Editing a minibinder against a Vibrio LuxR family regulatory protein

The target was a LuxR family regulatory protein from Vibrio, or possibly one domain of it.

Target sequence: MTEKSFSSIILLSNCTMQVKALSDSLKNVLDLPIAITHPLQLLESPSAMRRSLLIIDLDVLNYETKQALLTFLATQSVFTVLINAPDKMNFHDIVKWKGIRGIFGKATDIEKLQQGLLAISSGENWLPRGILSKMLEHYEHSNAPKPIVKKPVEGPVNLTKREKQILQMMSTNQSNSQLADTLYISEHTVKTHLNNIFKKIQVRNKNEALEWIKDNLH

Starting binder sequence: SRAIELLYRLAVKLIRYAETGDKAGVIAMAEEVEEELRGDPEAVADVRDVLRLIRRLPDADENEPPRRSEIEEYRAAVDALLAVIEKQQRRN

Predicted structure:
Amino acid sequence: MTEKSFSSIILLSNCTMQVKALSDSLKNVLDLPIAITHPLQLLESPSAMRRSLLIIDLDVLNYETKQALLTFLATQSVFTVLINAPDKMNFHDIVKWKGIRGIFGKATDIEKLQQGLLAISSGENWLPRGILSKMLEHYEHSNAPKPIVKKPVEGPVNLTKREKQILQMMSTNQSNSQLADTLYISEHTVKTHLNNIFKKIQVRNKNEALEWIKDNLH
Amino acid sequence: SRAIELLYRLAVKLIRYAETGDKAGVIAMAEEVEEELRGDPEAVADVRDVLRLIRRLPDADENEPPRRSEIEEYRAAVDALLAVIEKQQRRN
């Protein structure tokens, strides 16, 4: 069963006719409430942001406003999406945005934006692949738990015969060393296979994989 | 908290100072924040350091763009204030 990642949207931008039209279009497609507010007004009079997605219009941010917003959002439980993003944003600039799930450039048309936000609402990411890879590497080197990433609704998990074999053996309480001996491969190779499998089935660790097995394999 | 709310209002007022020129309003808000924090001497000292930076900002000049040095002082004041906010958020 797939749950939405957020229950409301805050569009941080100027309240112009163009932004109102965008908001109305997104509301119709996403079927979620959308409020438009300026970033400085949010900082002056913050509202509850639990289970919120913030769509942040980078065109309305100068340096100082961006820094104040980043300081504020660091203490909030939110997802963020950037619109009107410059063509190149480095990893350092992107990772500062708490709960970052998507980046949309200035040339993104409304239909692509709707498609991307629908995907994000169902638990996907809309991030450049190089950036996503760096975020996963960064998170694995920290002691903080990873956020739970919801599986896309459409499309089965495509595990190879070897990957299914490894999962089945892991469910019988075998260690990585025992898996390596049984499969005639190194323990390092076992860890590599397990990391790839965990990415495919979207789990963070062995315990979550075991729960996935109960629901998805016999 | 009330103090963190006032600190963000101060930050917004300082950021708007670049367009409004309302230095007196920024100083008045900073003094209100200082009073709200009076039970925390370290926080009061931090706000006073920010207030010293704010006082160095030029008075409004409606007919001239700011010089580079004035932009740097403004940004330093904003950065210092945000550092105080970050510190206060960690303590709460």

All structures and changes in binding described here were computed from predicted interfaces, and none was measured.

The first design carried p.Arg16Ile/p.Tyr74Trp/p.Glu86Gly and was predicted to bind far more weakly than the start. In the starting binder, Arg16 on helix 1 lay against target Leu40 and formed a salt bridge with target Glu44. On helix 4, Tyr74 rested on target Glu64, and Glu86 hydrogen-bonded to target Thr71. The variant could not be placed reliably on the target, so its contacts were unknown. Losing the polar pairings was a plausible cause, although no edit could be singled out.

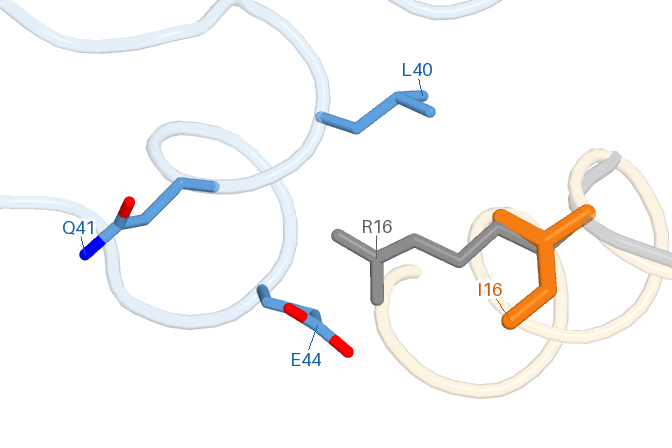
The p.Arg16Ile edit laid onto the earlier pose, with the old side chain in gray, the new one in orange, and target Leu40, Gln41 and Glu44 in blue. Throughout, dashed lines are the polar contacts of just the one model drawn; the text goes by what most predictions agree on, which may be fewer bonds.

With p.Leu82Tyr alone, the modelled interface deteriorated sharply. Binder Leu82, on helix 4, had fitted against target Gln67 and Ala68, and no dependable pose emerged with tyrosine in its place. A small residue such as alanine lets a neighbouring helix come close, so there was probably too little room for a long, rigid ring.

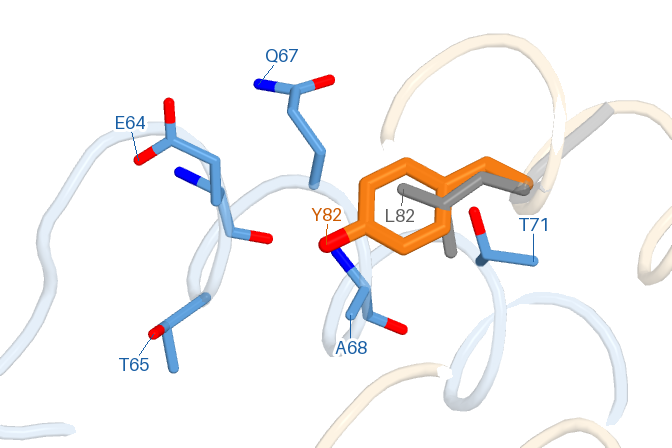
The p.Leu82Tyr edit overlaid on the earlier pose, near target Gln67, Ala68 and Thr71.

The combination p.Ile15Phe/p.Tyr74Ala/p.Glu86Arg was predicted to bind much more weakly. Binder Ile15 had reached from helix 1 to both Leu40 and Glu64 of the target. The edits enlarged that side chain, removed the ring at binder position 74 and reversed the charge beside target Thr71. The resulting complex was too uncertain to show which change mattered.

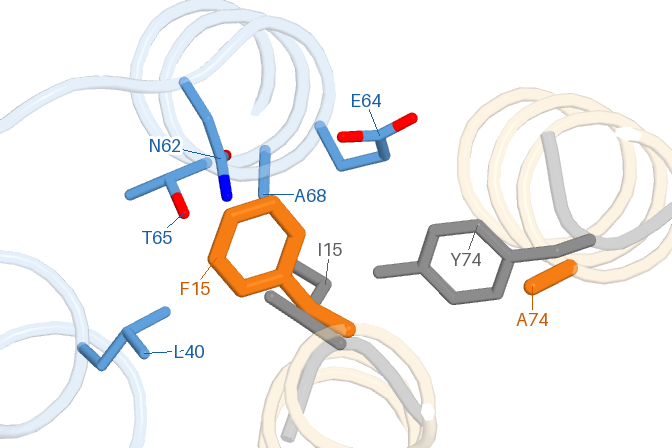
The edits p.Ile15Phe/p.Tyr74Ala on the earlier pose, with target Leu40, Glu64 and Ala68.

Next came p.Ile15Thr/p.Tyr74His/p.Asp79Met, and the modelled interface deteriorated greatly. Binder Asp79 had only grazed target Tyr63, whereas binder Ile15 and Tyr74 had both leaned on target Glu64. Threonine is smaller and more polar than isoleucine and may also have covered target Leu40 poorly, but the variant had no trustworthy pose in which to check this.

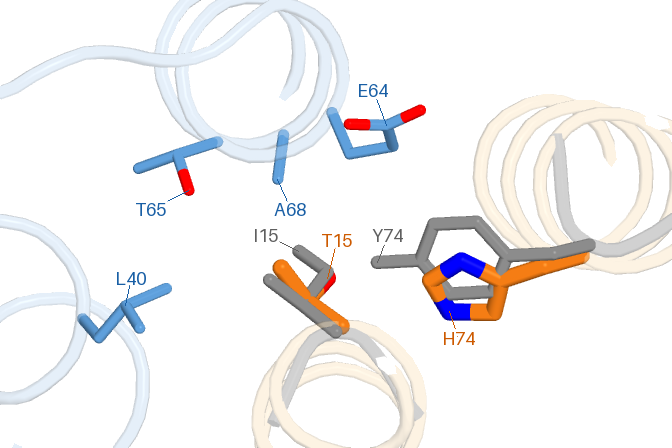
The edits p.Ile15Thr/p.Tyr74His on the earlier pose, beside target Leu40, Glu64, Thr65 and Ala68.

A design with p.Val12Gln/p.Arg75His/p.Gln89Asp was predicted to bind far more weakly. Binder Val12 had nestled among target Leu40, Leu43 and Glu44. Binder Arg75 had lain on target Tyr63 and formed a salt bridge with target Glu64, while binder Gln89 had hydrogen-bonded to the backbone of target Thr71. No clear binding arrangement remained. Both a polar amide among leucines and a shorter, mostly neutral replacement for arginine could have contributed.

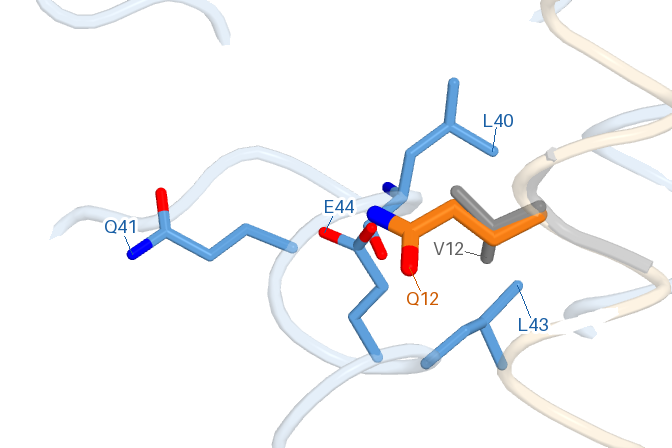
The p.Val12Gln edit set on the earlier pose, among target Leu40, Gln41, Leu43 and Glu44.

After the single edit p.Arg16Asn, the modelled interface deteriorated severely, and the start remained the running best. Asparagine is short and uncharged, so it probably could neither pair with target Glu44 nor cover target Leu40 as arginine had. Changing binder position 16 alone was enough to leave the pose unresolved, which suggested that it could also have contributed to the first design's result.

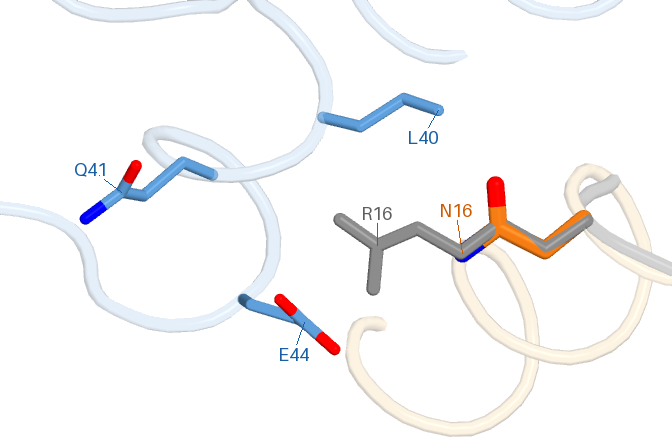
The p.Arg16Asn edit on the earlier pose, facing target Leu40, Gln41 and Glu44.

The design with p.Tyr74Arg was predicted to bind more tightly and became the running best. Binder Tyr74 had rested on target Glu64, yet the new arginine made no persistent contact with the target. Its neighbour Arg75 now packed against that glutamate as well as forming the salt bridge. Extra positive charge near an acidic residue, or a better seating of Arg75, may have helped, but the contacts did not fully explain the gain.

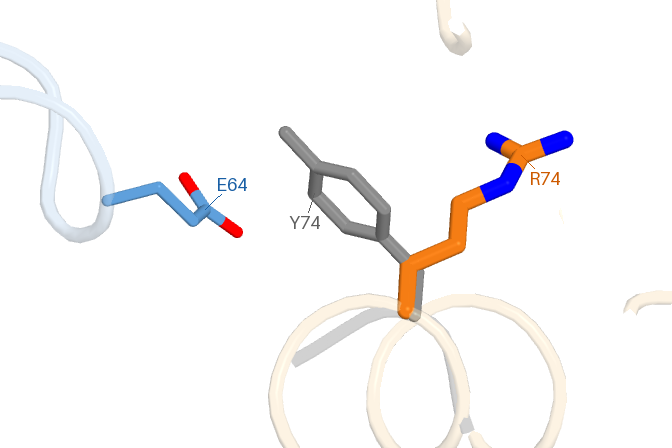
The p.Tyr74Arg edit, shown with target Glu64.

Adding p.Arg9Gln/p.Arg75Leu/p.Val78Gly to that running best made the modelled interface deteriorate greatly. Binder Arg9 had only brushed target Glu44, but binder Arg75 and Val78 had both pressed on target Glu64. Leucine cannot form a salt bridge, and glycine removes packing and tends to loosen a helix. The helix 4 edits therefore seemed the likelier causes, although the variant gave no reliable structure.

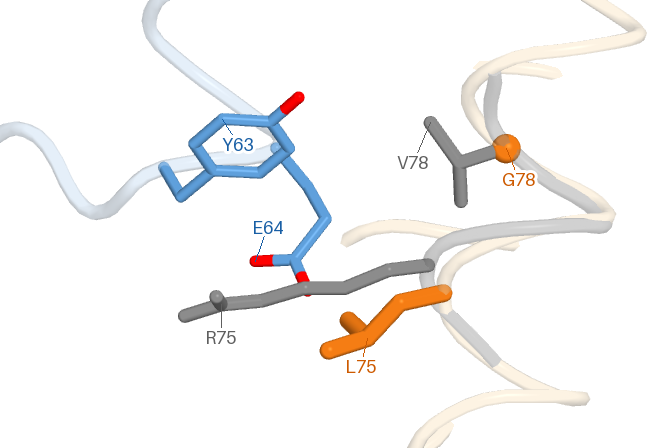
The edits p.Arg75Leu/p.Val78Gly overlaid on the earlier pose, near target Tyr63 and Glu64.

With p.Tyr8Asp/p.Leu82His/p.Gln89Asn, the binder was predicted to bind much more weakly. Its Tyr8, on helix 1, had lain against target Leu43 and Phe72 and hydrogen-bonded to the backbone of the latter. Aspartate would bring a charge to this hydrophobic patch, and histidine at binder position 82 would bring a polar ring against target Ala68. Either might explain why no convincing pose was found.

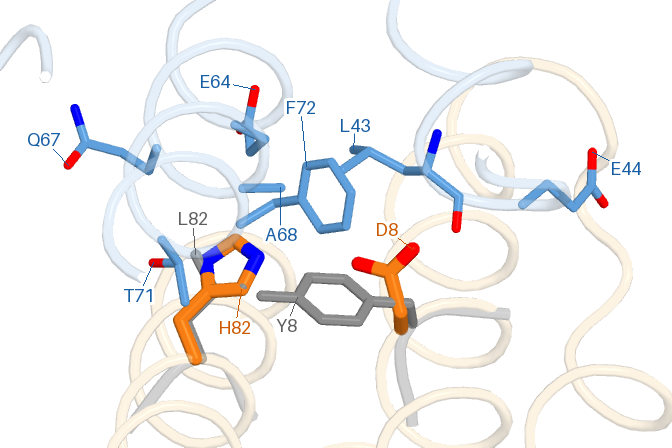
The edits p.Tyr8Asp/p.Leu82His on the earlier pose, with target Leu43, Gln67, Ala68 and Phe72.

With p.Tyr8Phe/p.Glu64Arg/p.Asp79Ile, the modelled interface improved, and all three edits joined Arg74 in the running best. Binder Phe8 gave up the backbone hydrogen bond but kept its ring against target Leu43 and Phe72 and also touched target Thr71. Binder Asp79, which had hydrogen-bonded to target Tyr63 in the previous running best, became an isoleucine lying against target Tyr63 and Gln67. The binder's own residue 64, in a loop, had no lasting target contact before or after. Trading hydrogen bonds for nonpolar packing may have helped, since polar groups are costly to remove from water, but none of these edits was tested alone.

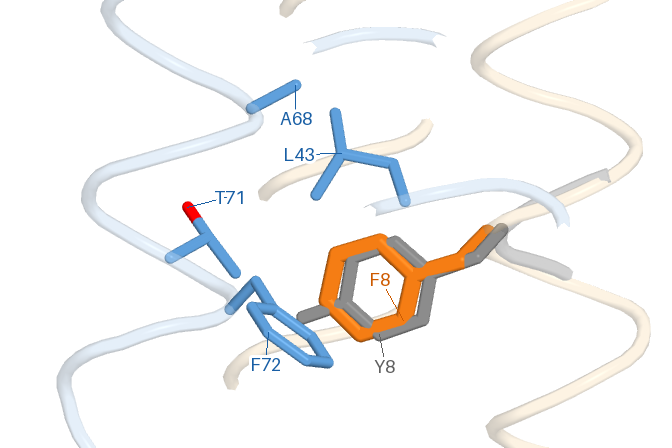
The p.Tyr8Phe edit among target Leu43, Ala68, Thr71 and Phe72.

The edit p.Arg74Lys left predicted binding about the same and was not kept. In the running best, binder Arg74 by now formed a salt bridge with target Glu64, whereas lysine hardly reached that residue. This suggested that the bridge from position 74 added little.

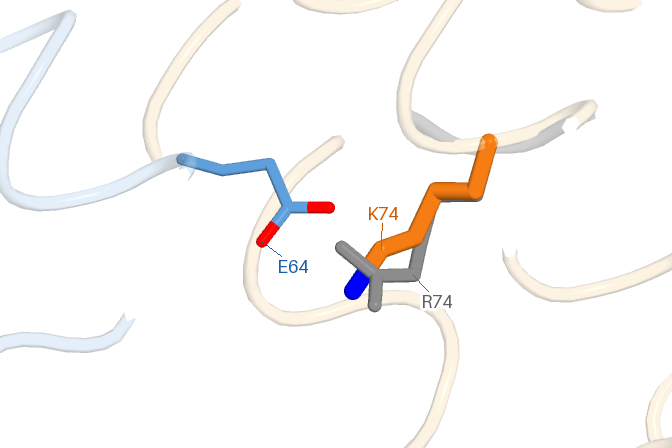
The p.Arg74Lys edit, shown with target Glu64.

Restoring the original residue with p.Arg74Tyr left the modelled interface about as good as before, so arginine stayed. Tyrosine rested on target Glu64 in place of the salt bridge, and binder Arg75 lost its packing on that glutamate. The advantage that arginine had shown earlier thus seemed to depend on the rest of the binder's sequence.

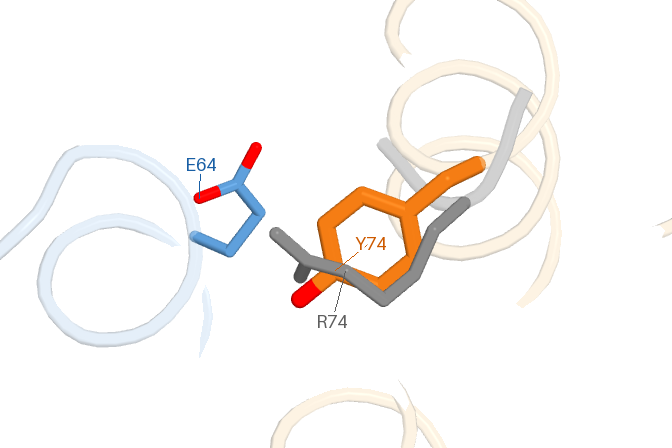
The p.Arg74Tyr edit beside target Glu64.

The design carrying p.Ala18Gly/p.Ile54Leu/p.Gln88Tyr was predicted to bind about as tightly as the running best and was set aside. These binder positions, on helices 1, 3 and 4 respectively, made no consistent target contact with either the old or the new side chains. Elsewhere, binder Gln89 lost its hydrogen bond to the backbone of target Thr71, at no evident cost.

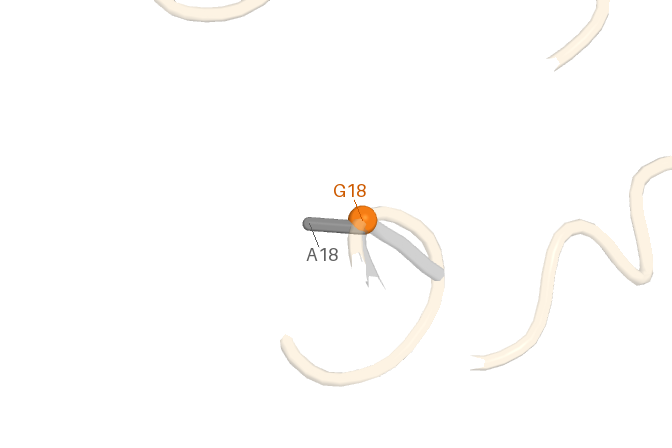
The p.Ala18Gly edit, with no target residue near enough to be drawn.

On its own, p.Gln89Asn made little difference to predicted binding and was not carried forward. The shorter amide still lay against target Thr75 but no longer bonded to the backbone of target Thr71, so that bond again appeared dispensable. By inference, the large loss with p.Tyr8Asp/p.Leu82His/p.Gln89Asn had come mainly from binder position 8, position 82 or both.

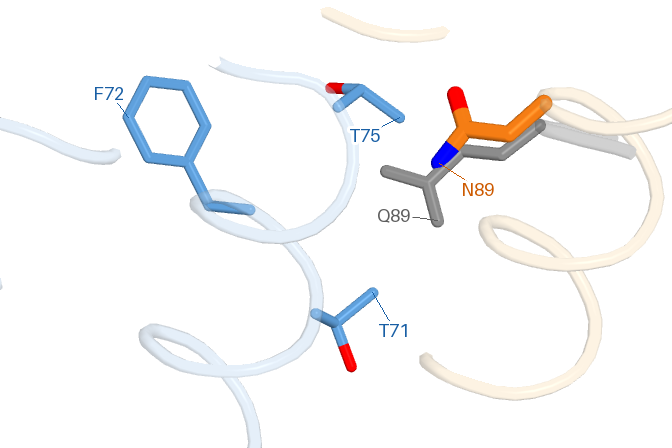
The p.Gln89Asn edit near target Thr71, Phe72 and Thr75.

Under p.Phe8Gln/p.Arg16Ala/p.Arg75Leu, the modelled interface deteriorated sharply, and the running best stood. The edits took away the binder's ring beside target Leu43 and Phe72, along with the arginines that had paired with target Glu44 and Glu64 from positions 16 and 75. The variant could not be positioned with any certainty, and the separate costs remained unknown.

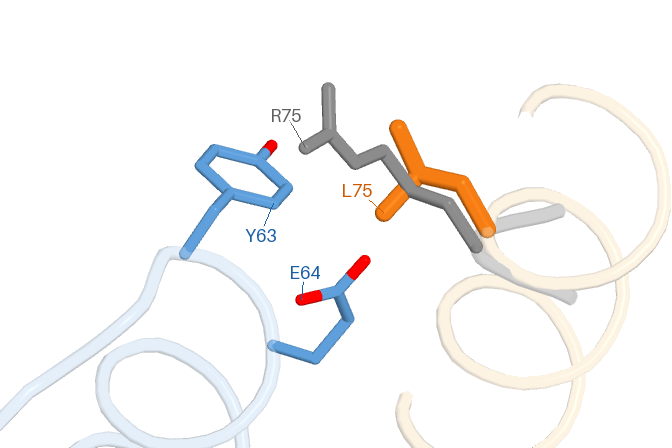
The p.Arg75Leu edit laid onto the earlier pose, with target Tyr63 and Glu64.

The best design overall carried p.Tyr8Phe/p.Glu64Arg/p.Tyr74Arg/p.Asp79Ile. It was predicted to bind far more tightly than the start, and its interface was modelled with confidence.

Final binder sequence: SRAIELLFRLAVKLIRYAETGDKAGVIAMAEEVEEELRGDPEAVADVRDVLRLIRRLPDADENRPPRRSEIEERRAAVIALLAVIEKQQRRN

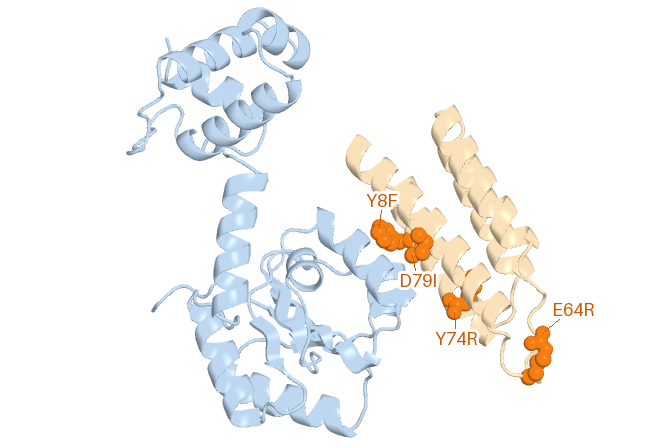
The whole final complex, with the target in pale blue, the binder in pale orange and the side chains that differ from the start as orange spheres.

Against this target, the predictions favored nonpolar packing from binder helices 1 and 4, supported by positive charges facing the target's glutamates. On helix 1, this meant an aromatic ring at position 8 against target Leu43 and Phe72, with Val12 and Ile15 over target Leu40. On helix 4, it meant Val78 against target Glu64, Leu82 against target Gln67 and Ala68, and possibly Ile79 against target Tyr63. Binder Arg16 and Arg75 supplied long, positive side chains for target Glu44 and Glu64, respectively. Binder Ile85 and Glu86 met target Thr71, although their separate worth was untested.

The clearest things to avoid, each predicted from a single edit, were a short, neutral replacement for binder Arg16 and a bulky ring in place of binder Leu82. Designs that put small or flexible polar residues at positions 8, 12 or 15, or gave up Arg75, were also disfavored, but always alongside other edits. The predictions left more freedom at binder position 74, where arginine, lysine and tyrosine fared alike in the best design, and at position 89, where either amide served.